Target, a bacterial phage gp6-like head-tail connector protein: MAITLDEMKKYLRVDFTDDDALIEKLMSEAKNRCLDILRIEADKKATLDTSSISNFDMALMYCVAYTYEHREDCDYKSLNLTLRALLYADREARF

Starting binder, a nanobody: QVQLQESGGGLVQAGGSLRLSCAASGNTSSIDLMGWYRQAPGKEREFVAAITKRGLLLYADSVKGRFTISRDNAKNTVYLQMNSLKPEDTAVYYCASLSNGYWGQGTQVTVSS

Co-folded model of the target and the binder:
């Protein structure tokens, strides 16, 4: 995972430590969600080099930001549509 | 039930600037991430930039430092300021509401050498 906790906190505009454990959990969940959308097999997730995946860091950053902001009212359908659009830019949008 | 209307495209010489606008209408309460994609002839559509309702920004590496996305939530409008334009920026630019999958019709940007 290329994004560190400190980089994620800077993106989220969080300058306190009370939520560090929560943010780390959301980062792990976001990675798994993005990999599931990409249909990466479970036994390959831990060793996959995501640097070759277009927009992966941006999708992860968005996912963490969304779930951090919407802990109680997350719309997972909208979240997954957004992540799919970011992760599959070359396969997105039919007119 | 969301309509997206792009404007601001056109012909510009290399090094020039354009500002694209995308106005959303209809059921806009569900809109969060809005942004821009582009597609050049014979190429796959690619992500350009996006902005969340609260103002968090996303940029493709190819446009960082040259393009700026901004948003006016009161007008439900997203803007893309494109500076230092290059011929490779030539494409149809599509506005998108990514959280609910709506897309505009596209606006042509042509950068002449």
């Amino acid at each position: 995972m290329a994004i560190t906790l400190d980089e994620m906190k800077k993106y989220l505009r969080v300058d306190f430590t009370d939520d560090d454990a929560l943010i780390e959990k959301l980062m792990s969940e976001a990675k798994n969600r993005c990999l599931d959308i990409l249909r990466i097999e479970a036994d390959k997730k831990a060793t996959l080099d995501t640097s070759s995946i277009s927009n992966f860091d941006m999708a992860l950053m968005y996912c963490v930001a969304y779930t951090y902001e919407h802990r109680e009212d997350c719309d997972y359908k909208s979240l997954n549509l957004t992540l799919r659009a970011l992760l599959y830019a070359d396969r997105e949008a039919r007119f | 039930q969301v309509q997206l209307q792009e404007s601001g495209g056109g012909l510009v010489q290399a090094g020039g600037s354009l500002r694209l606008s995308c106005a959303a209408s209809g059921n806009t309460s569900s809109i969060d991430l809005m942004g821009w994609y582009r597609q050049a002839p014979g190429k796959e559509r690619e992500f350009v930039a996006a902005i969340t309702k609260r103002g968090l920004l996303l940029y493709a590496d190819s446009v960082k430092g040259r393009f700026t996305i901004s948003r006016d939530n009161a007008k439900n409008t997203v803007y893309l300021q494109m500076n230092s334009l290059k011929p490779e920026d030539t494409a149809v630019y599509y506005c998108a509401s990514l959280s609910n999958g709506y897309w505009g019709q596209g606006t042509q940007v042509t950068v002449s050498s």

The site is mostly helical. It includes target Y11 and L12, a stretch from M58 to E69 and another from S78 to L86, along with loop residues such as R13, A89 and E92. Both chains are numbered sequentially, without an antibody numbering scheme. All structures and binding effects here are predicted by computation, not measured in a laboratory. Each variant is made from the best design so far, called the parent.

## L57V/S99D

What does L57V/S99D do, when binder L57 in CDR2 has no steady contact and the backbone of S99 in CDR3 hydrogen-bonds to target S78?

Predicted affinity decreases, and the starting design remains the parent. The variant cannot be placed confidently on the target. A new charge beside the helix may be costly, but neither substitution is tested alone.

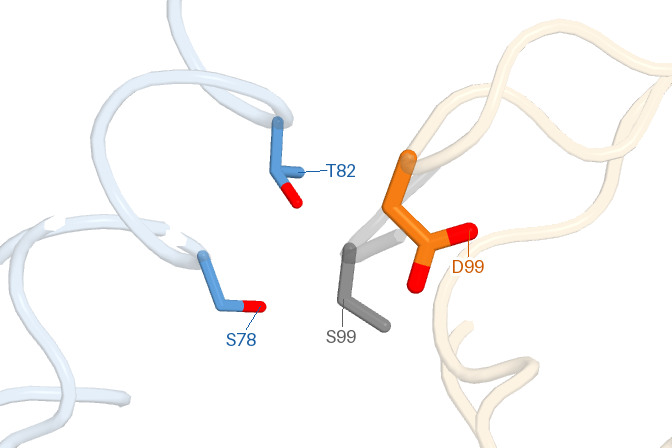
S99D near target S78 and T82, with the old side chain gray, the new one orange and target residues blue. Each close-up shows one of several predicted models, with close polar atoms joined by dashes; a bond that most other predictions lack is treated as absent in the text.

## L58F/N100S

Binder L58 rests on target M58, and binder N100 grazes target L81. How does L58F/N100S compare?

It performs about like the parent in silico and is not kept. F58 reaches target Y11 and Y62 as well as M58, while S100 still grazes L81. Binder R54 loses its hydrogen bond to the target L12 backbone, which may offset the ring's broader packing.

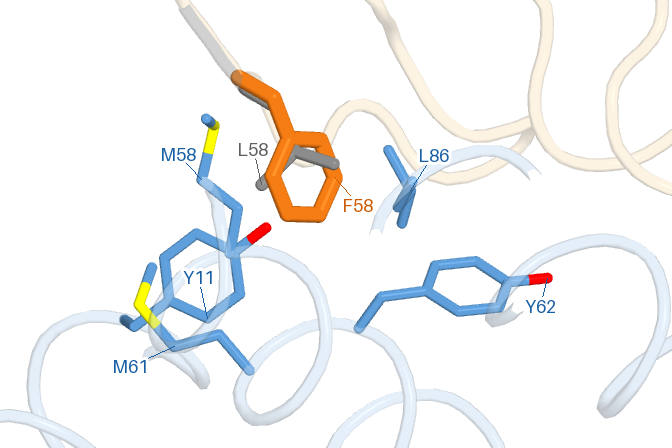
L58F among target Y11, M58, M61, Y62 and L86.

## T52S/K53R

What follows from T52S/K53R in CDR2, where T52 packs against target Y62 and K53 has no lasting partner?

Predicted affinity increases, making this variant the parent. S52 only brushes Y62, and R53 still has no partner. Binder L56 gains packing on target A65, while binder R54 loses its bond to target L12. Removing threonine's methyl group may let the loop settle differently, but the contacts do not clearly explain the gain or assign it to either substitution.

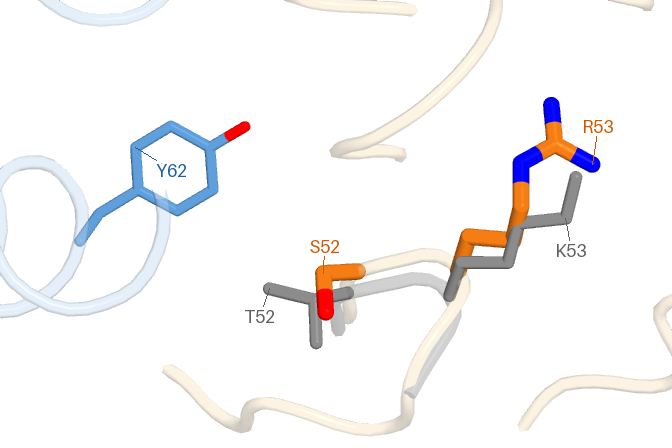
T52S/K53R with target Y62.

## S52R/S99D

Binder S52 now lightly touches target Y62, and the binder S99 backbone hydrogen-bonds to target T82. What happens with S52R/S99D?

The variant underperforms badly in silico and is dropped. No reliable binding arrangement emerges. Both substitutions put larger, charged groups close to target helices, so crowding or the cost of stripping water from a charge could be responsible.

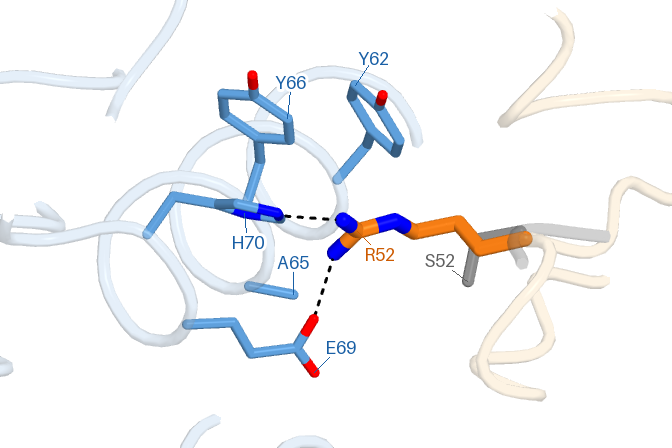
S52R near target Y62, A65, Y66, E69 and H70.

## D32S/S99T

How does D32S/S99T fare, given that D32 in CDR1 hydrogen-bonds to target Y62, and the binder S99 backbone to target T82?

Predicted affinity decreases sharply, so the parent stays. The variant's position on the target is uncertain. Serine may be too short to replace aspartate as a partner for the tyrosine hydroxyl, and threonine's branch may crowd CDR3. The two effects cannot be separated.

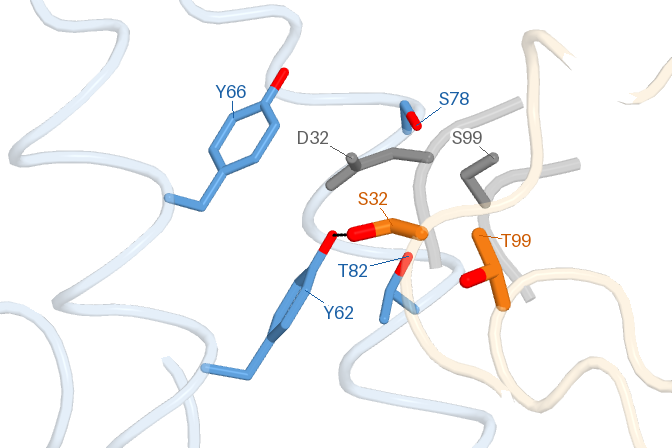
D32S/S99T with target Y62, Y66, S78 and T82.

## Y59M/G101R

Binder Y59 skims target M58, while G101 in CDR3 makes no steady contact. What is the effect of Y59M/G101R?

This variant outperforms the parent in silico, and both substitutions carry forward. M59 still only skims M58, but R101 packs against target L81 and forms a salt bridge with target E92. Binder R45 gains a hydrogen bond to the target A89 backbone, and binder L58 gains packing on target Y62. Arginine's long stem and charged tip plausibly suit this leucine and glutamate pair, although its contribution is not isolated here.

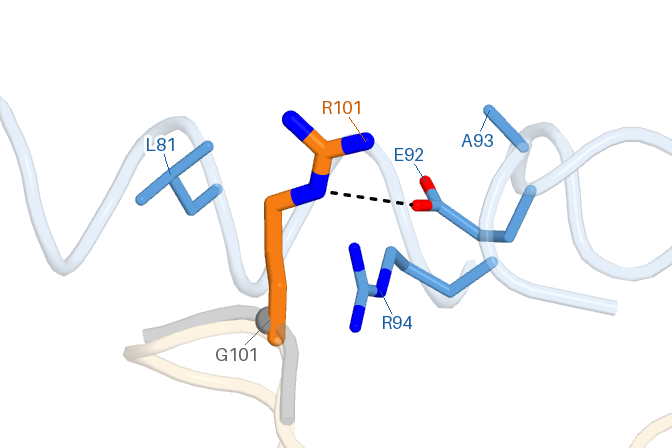
G101R near target L81, E92, A93 and R94.

## L58S

What comes of L58S, which replaces a binder leucine lying against target M58, Y62 and L86?

Predicted affinity decreases greatly, and leucine stays. S58 keeps contact with M58 and hydrogen-bonds to target N55, but the nanobody shifts, and its framework Y37 loses a hydrogen bond to the target A85 backbone. The new polar bond apparently cannot make up for filling a hydrophobic patch.

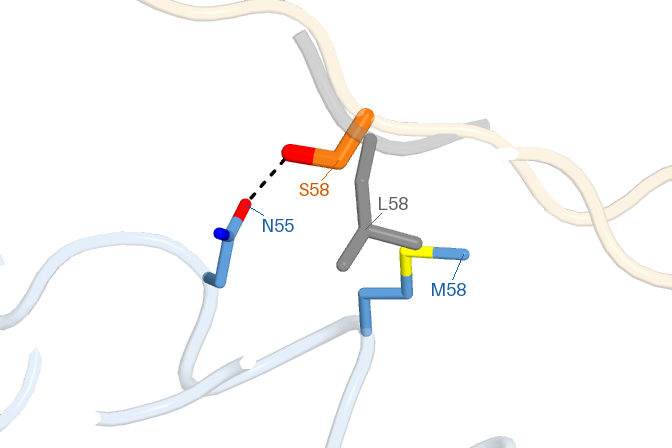
L58S with target N55 and M58, the old binder overlaid on the new pose.

## R101E

Binder R101 lies on target L81 and pairs with target E92. What does reversing its charge with R101E do?

Predicted affinity is essentially unchanged, and the parent keeps R101. E101 loses the salt bridge but still packs against L81. This suggests that the charge pair adds little, and that any benefit at this position comes from the carbon stem that both residues offer.

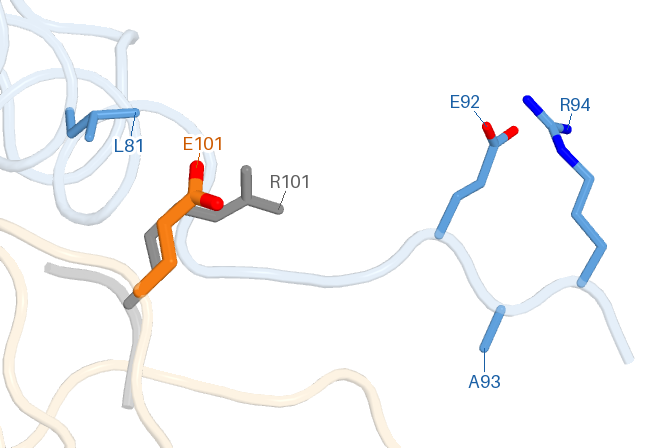
R101E near target L81, E92, A93 and R94.

## R54N/L98A

How does the design respond to R54N/L98A, when binder R54 leans on target E69 and binder L98 covers target T82, A85 and L86?

It underperforms by a wide margin in silico, and the parent is retained. N54 hardly reaches E69, and A98 only grazes T82. Binder R45 also loses its bond to target A89, and binder R101 its packing on target L81. Shortening L98 probably leaves a hydrophobic gap, though R54N may contribute too.

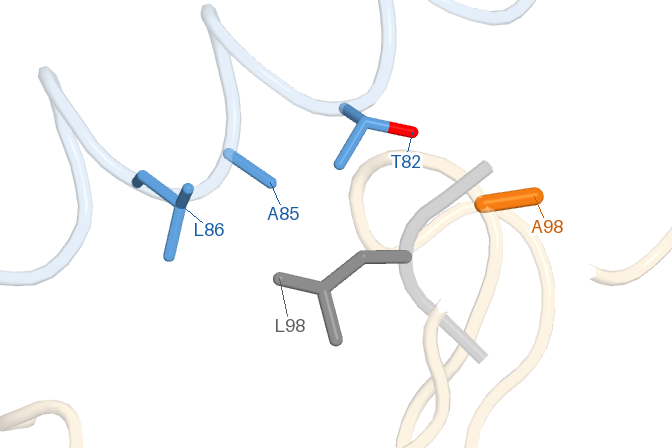
L98A facing target T82, A85 and L86.

## S99F

Binder S99 meets target T82 through a backbone hydrogen bond. What if S99F is the only substitution?

A large decrease in predicted affinity follows, so serine stays. The modelled complex is too uncertain to read contacts from. A backbone this close to the target helix likely leaves little room for a phenyl ring.

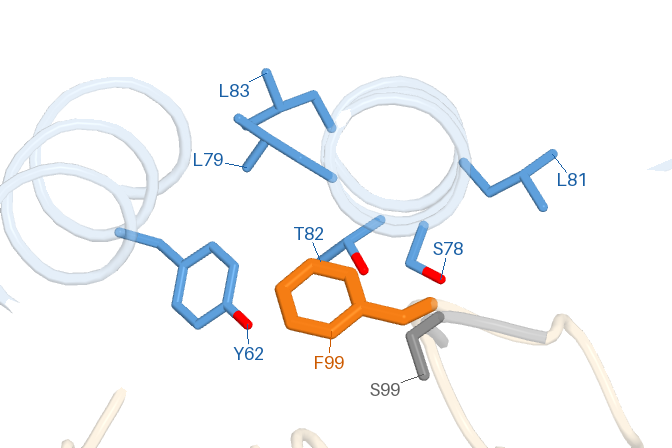
S99F overlaid on the parent's pose, with target Y62, S78, L79, L81, T82 and L83.

## L57P

In the current parent, the backbone of binder L57 hydrogen-bonds to target Y11. Where does L57P lead?

Predicted affinity increases, and the variant becomes the parent. P57 keeps that bond, binder R54 regains its bond to the target L12 backbone, and the binder G55 backbone gains one to target R13. Binder D32 adds packing on target Y62, while binder L56 leaves target A65 and binder L58 leaves target Y62 and L86. Proline restricts backbone rotation, so it may hold CDR2 in a shape that matches target residues 11 to 13.

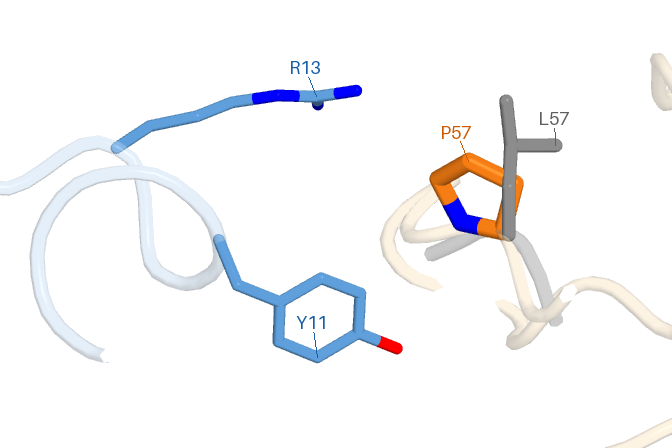
L57P beside target Y11 and R13.

## L56I/L58M

Binder L56 sits against target Y11 and R13, and binder L58 against target Y11, M58 and M61. How does L56I/L58M perform?

It falls far below the parent in silico and is discarded. No dependable pose is found. Both replacements are hydrophobic, so shape may be the issue: isoleucine branches next to the backbone, and methionine is longer and more flexible. Either could be responsible.

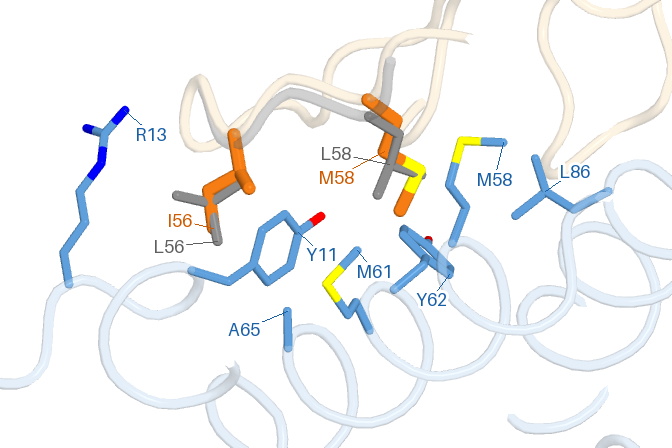
L56I/L58M among target Y11, R13, M58, M61, Y62, A65 and L86.

## L98K/S99N

What results from L98K/S99N, with binder L98 packed against target T82, A85 and L86, and binder S99 now just brushing target S78, L81 and T82?

Predicted affinity decreases steeply, leaving the parent in place. N99 packs against L81 and T82 and hydrogen-bonds to T82, but K98 has no steady contact, and binder R101 loses its salt bridge. The lost leucine packing probably outweighs the new bonds, although asparagine may carry its own cost.

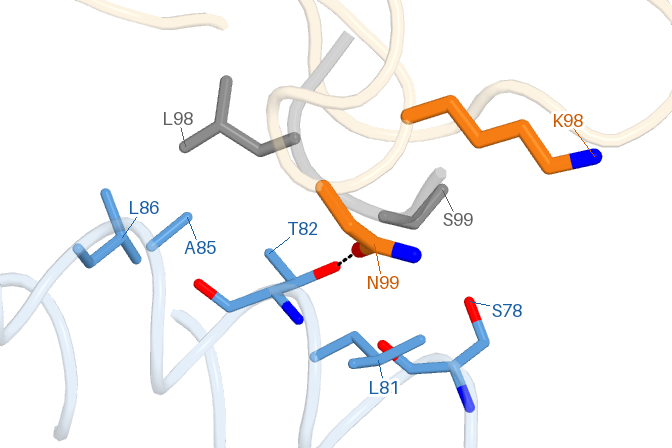
L98K/S99N with target S78, L81, T82, A85 and L86.

## L33D

L33 in CDR1 packs against target Y62 and T82. What does L33D change?

The variant strongly underperforms in silico and is set aside. D33 touches and hydrogen-bonds to Y62, but binder D32 loses both its bond and its packing there, and binder L98 loses target A85. The new aspartate seems to displace its neighbour while bringing charge into a spot suited to leucine.

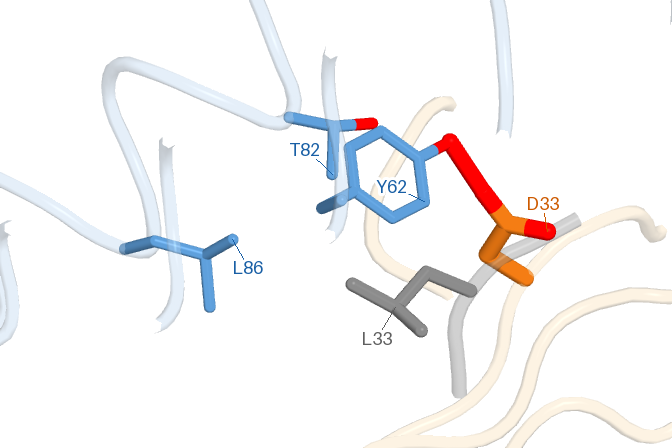
L33D near target Y62, T82 and L86.

## L33Y

And what of L33Y, which puts an aromatic ring where that leucine meets target Y62 and T82?

Predicted affinity again decreases greatly, and L33 stays. Y33 packs against Y62 and hydrogen-bonds to target Y11, but the nanobody moves. Binder D32 leaves Y62 and ends up near the like-charged target E69, and binder Y37 loses its bond to target A85. The ring is probably too large for the parent's arrangement.

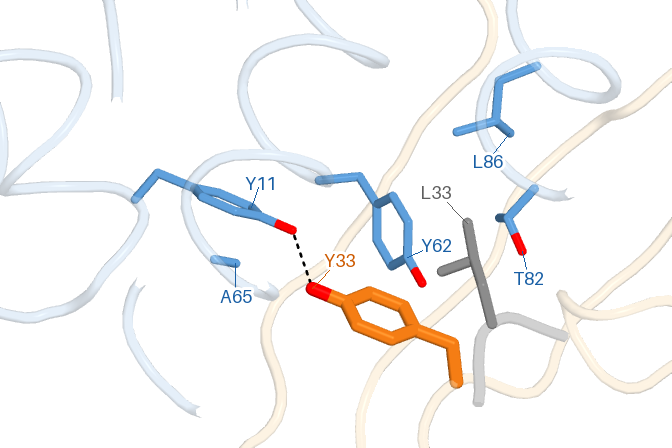
L33Y among target Y11, Y62, A65, T82 and L86.

## G55V/L98M

The binder G55 backbone bonds to target R13, and binder L98 rests on target T82, A85 and L86. How does G55V/L98M turn out?

In silico it underperforms severely, so neither substitution is kept. Its placement on the target is unresolved. Valine may resist a backbone turn that glycine allows, and methionine may fit less snugly than leucine, but the pair does not show which matters.

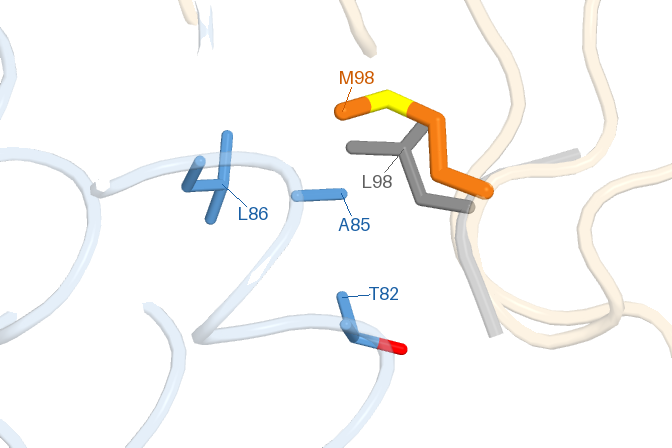
L98M facing target T82, A85 and L86.

## L98S

What does L98S alone do to the binder's contact with target T82, A85 and L86?

Predicted affinity decreases markedly, and the parent stands. S98 keeps only a faint contact with T82. Binder L33 picks up target L86, but binder R101 loses its salt bridge to target E92. This single substitution supports the inference that leucine's hydrophobic bulk matters here.

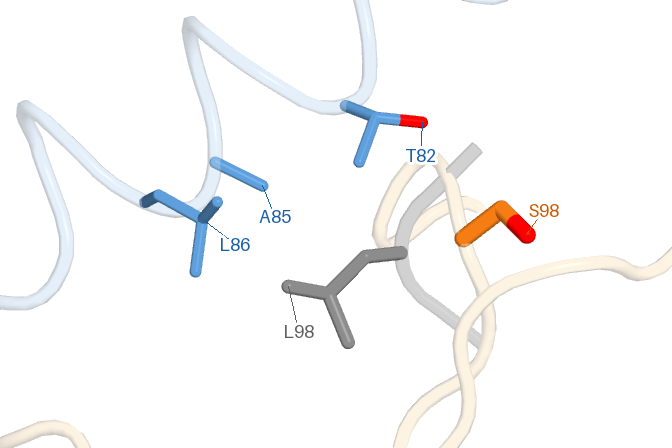
L98S facing target T82, A85 and L86.

## The resulting design

The best design carries T52S/K53R/L57P/Y59M/G101R and far outperforms the start in silico, with a confidently predicted interface: QVQLQESGGGLVQAGGSLRLSCAASGNTSSIDLMGWYRQAPGKEREFVAAISRRGLPLMADSVKGRFTISRDNAKNTVYLQMNSLKPEDTAVYYCASLSNRYWGQGTQVTVSS

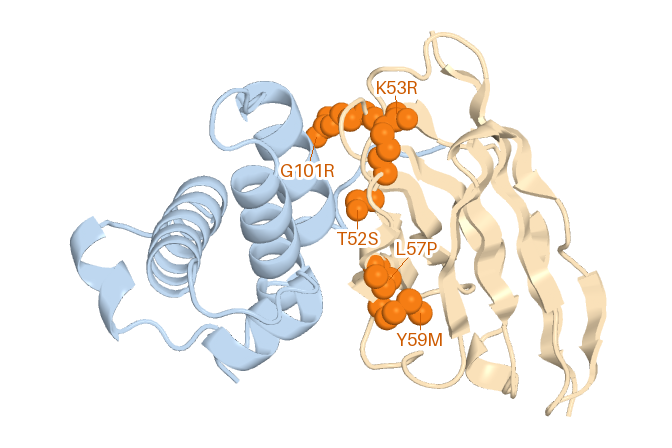
The final complex, with the target pale blue, the binder pale orange and side chains that differ from the start as orange spheres.

What does this target want from a binder?

The predictions favor a hydrophobic centre of well-fitted leucines: binder L33 on target Y62 and T82, binder L98 on target T82, A85 and L86, and binder L58 on target Y11, M58 and M61. Phenylalanine appears tolerated at 58. Around this centre, they favor keeping binder D32 bonded to target Y62, and a CDR2 with G55, L56 and P57 running along target residues 11 to 13. Framework Y37, R45, F47 and W103 also contact the target, though none is varied. At binder position 101, a long side chain reaching target L81 seems acceptable with either charge.

The predictions argue against small polar residues at binder positions 58 and 98, aspartate or tyrosine at 33, and bulk at 99, where every variant that replaces serine underperforms. A new hydrogen bond does not rescue predicted affinity in any variant that gives up one of the central leucines.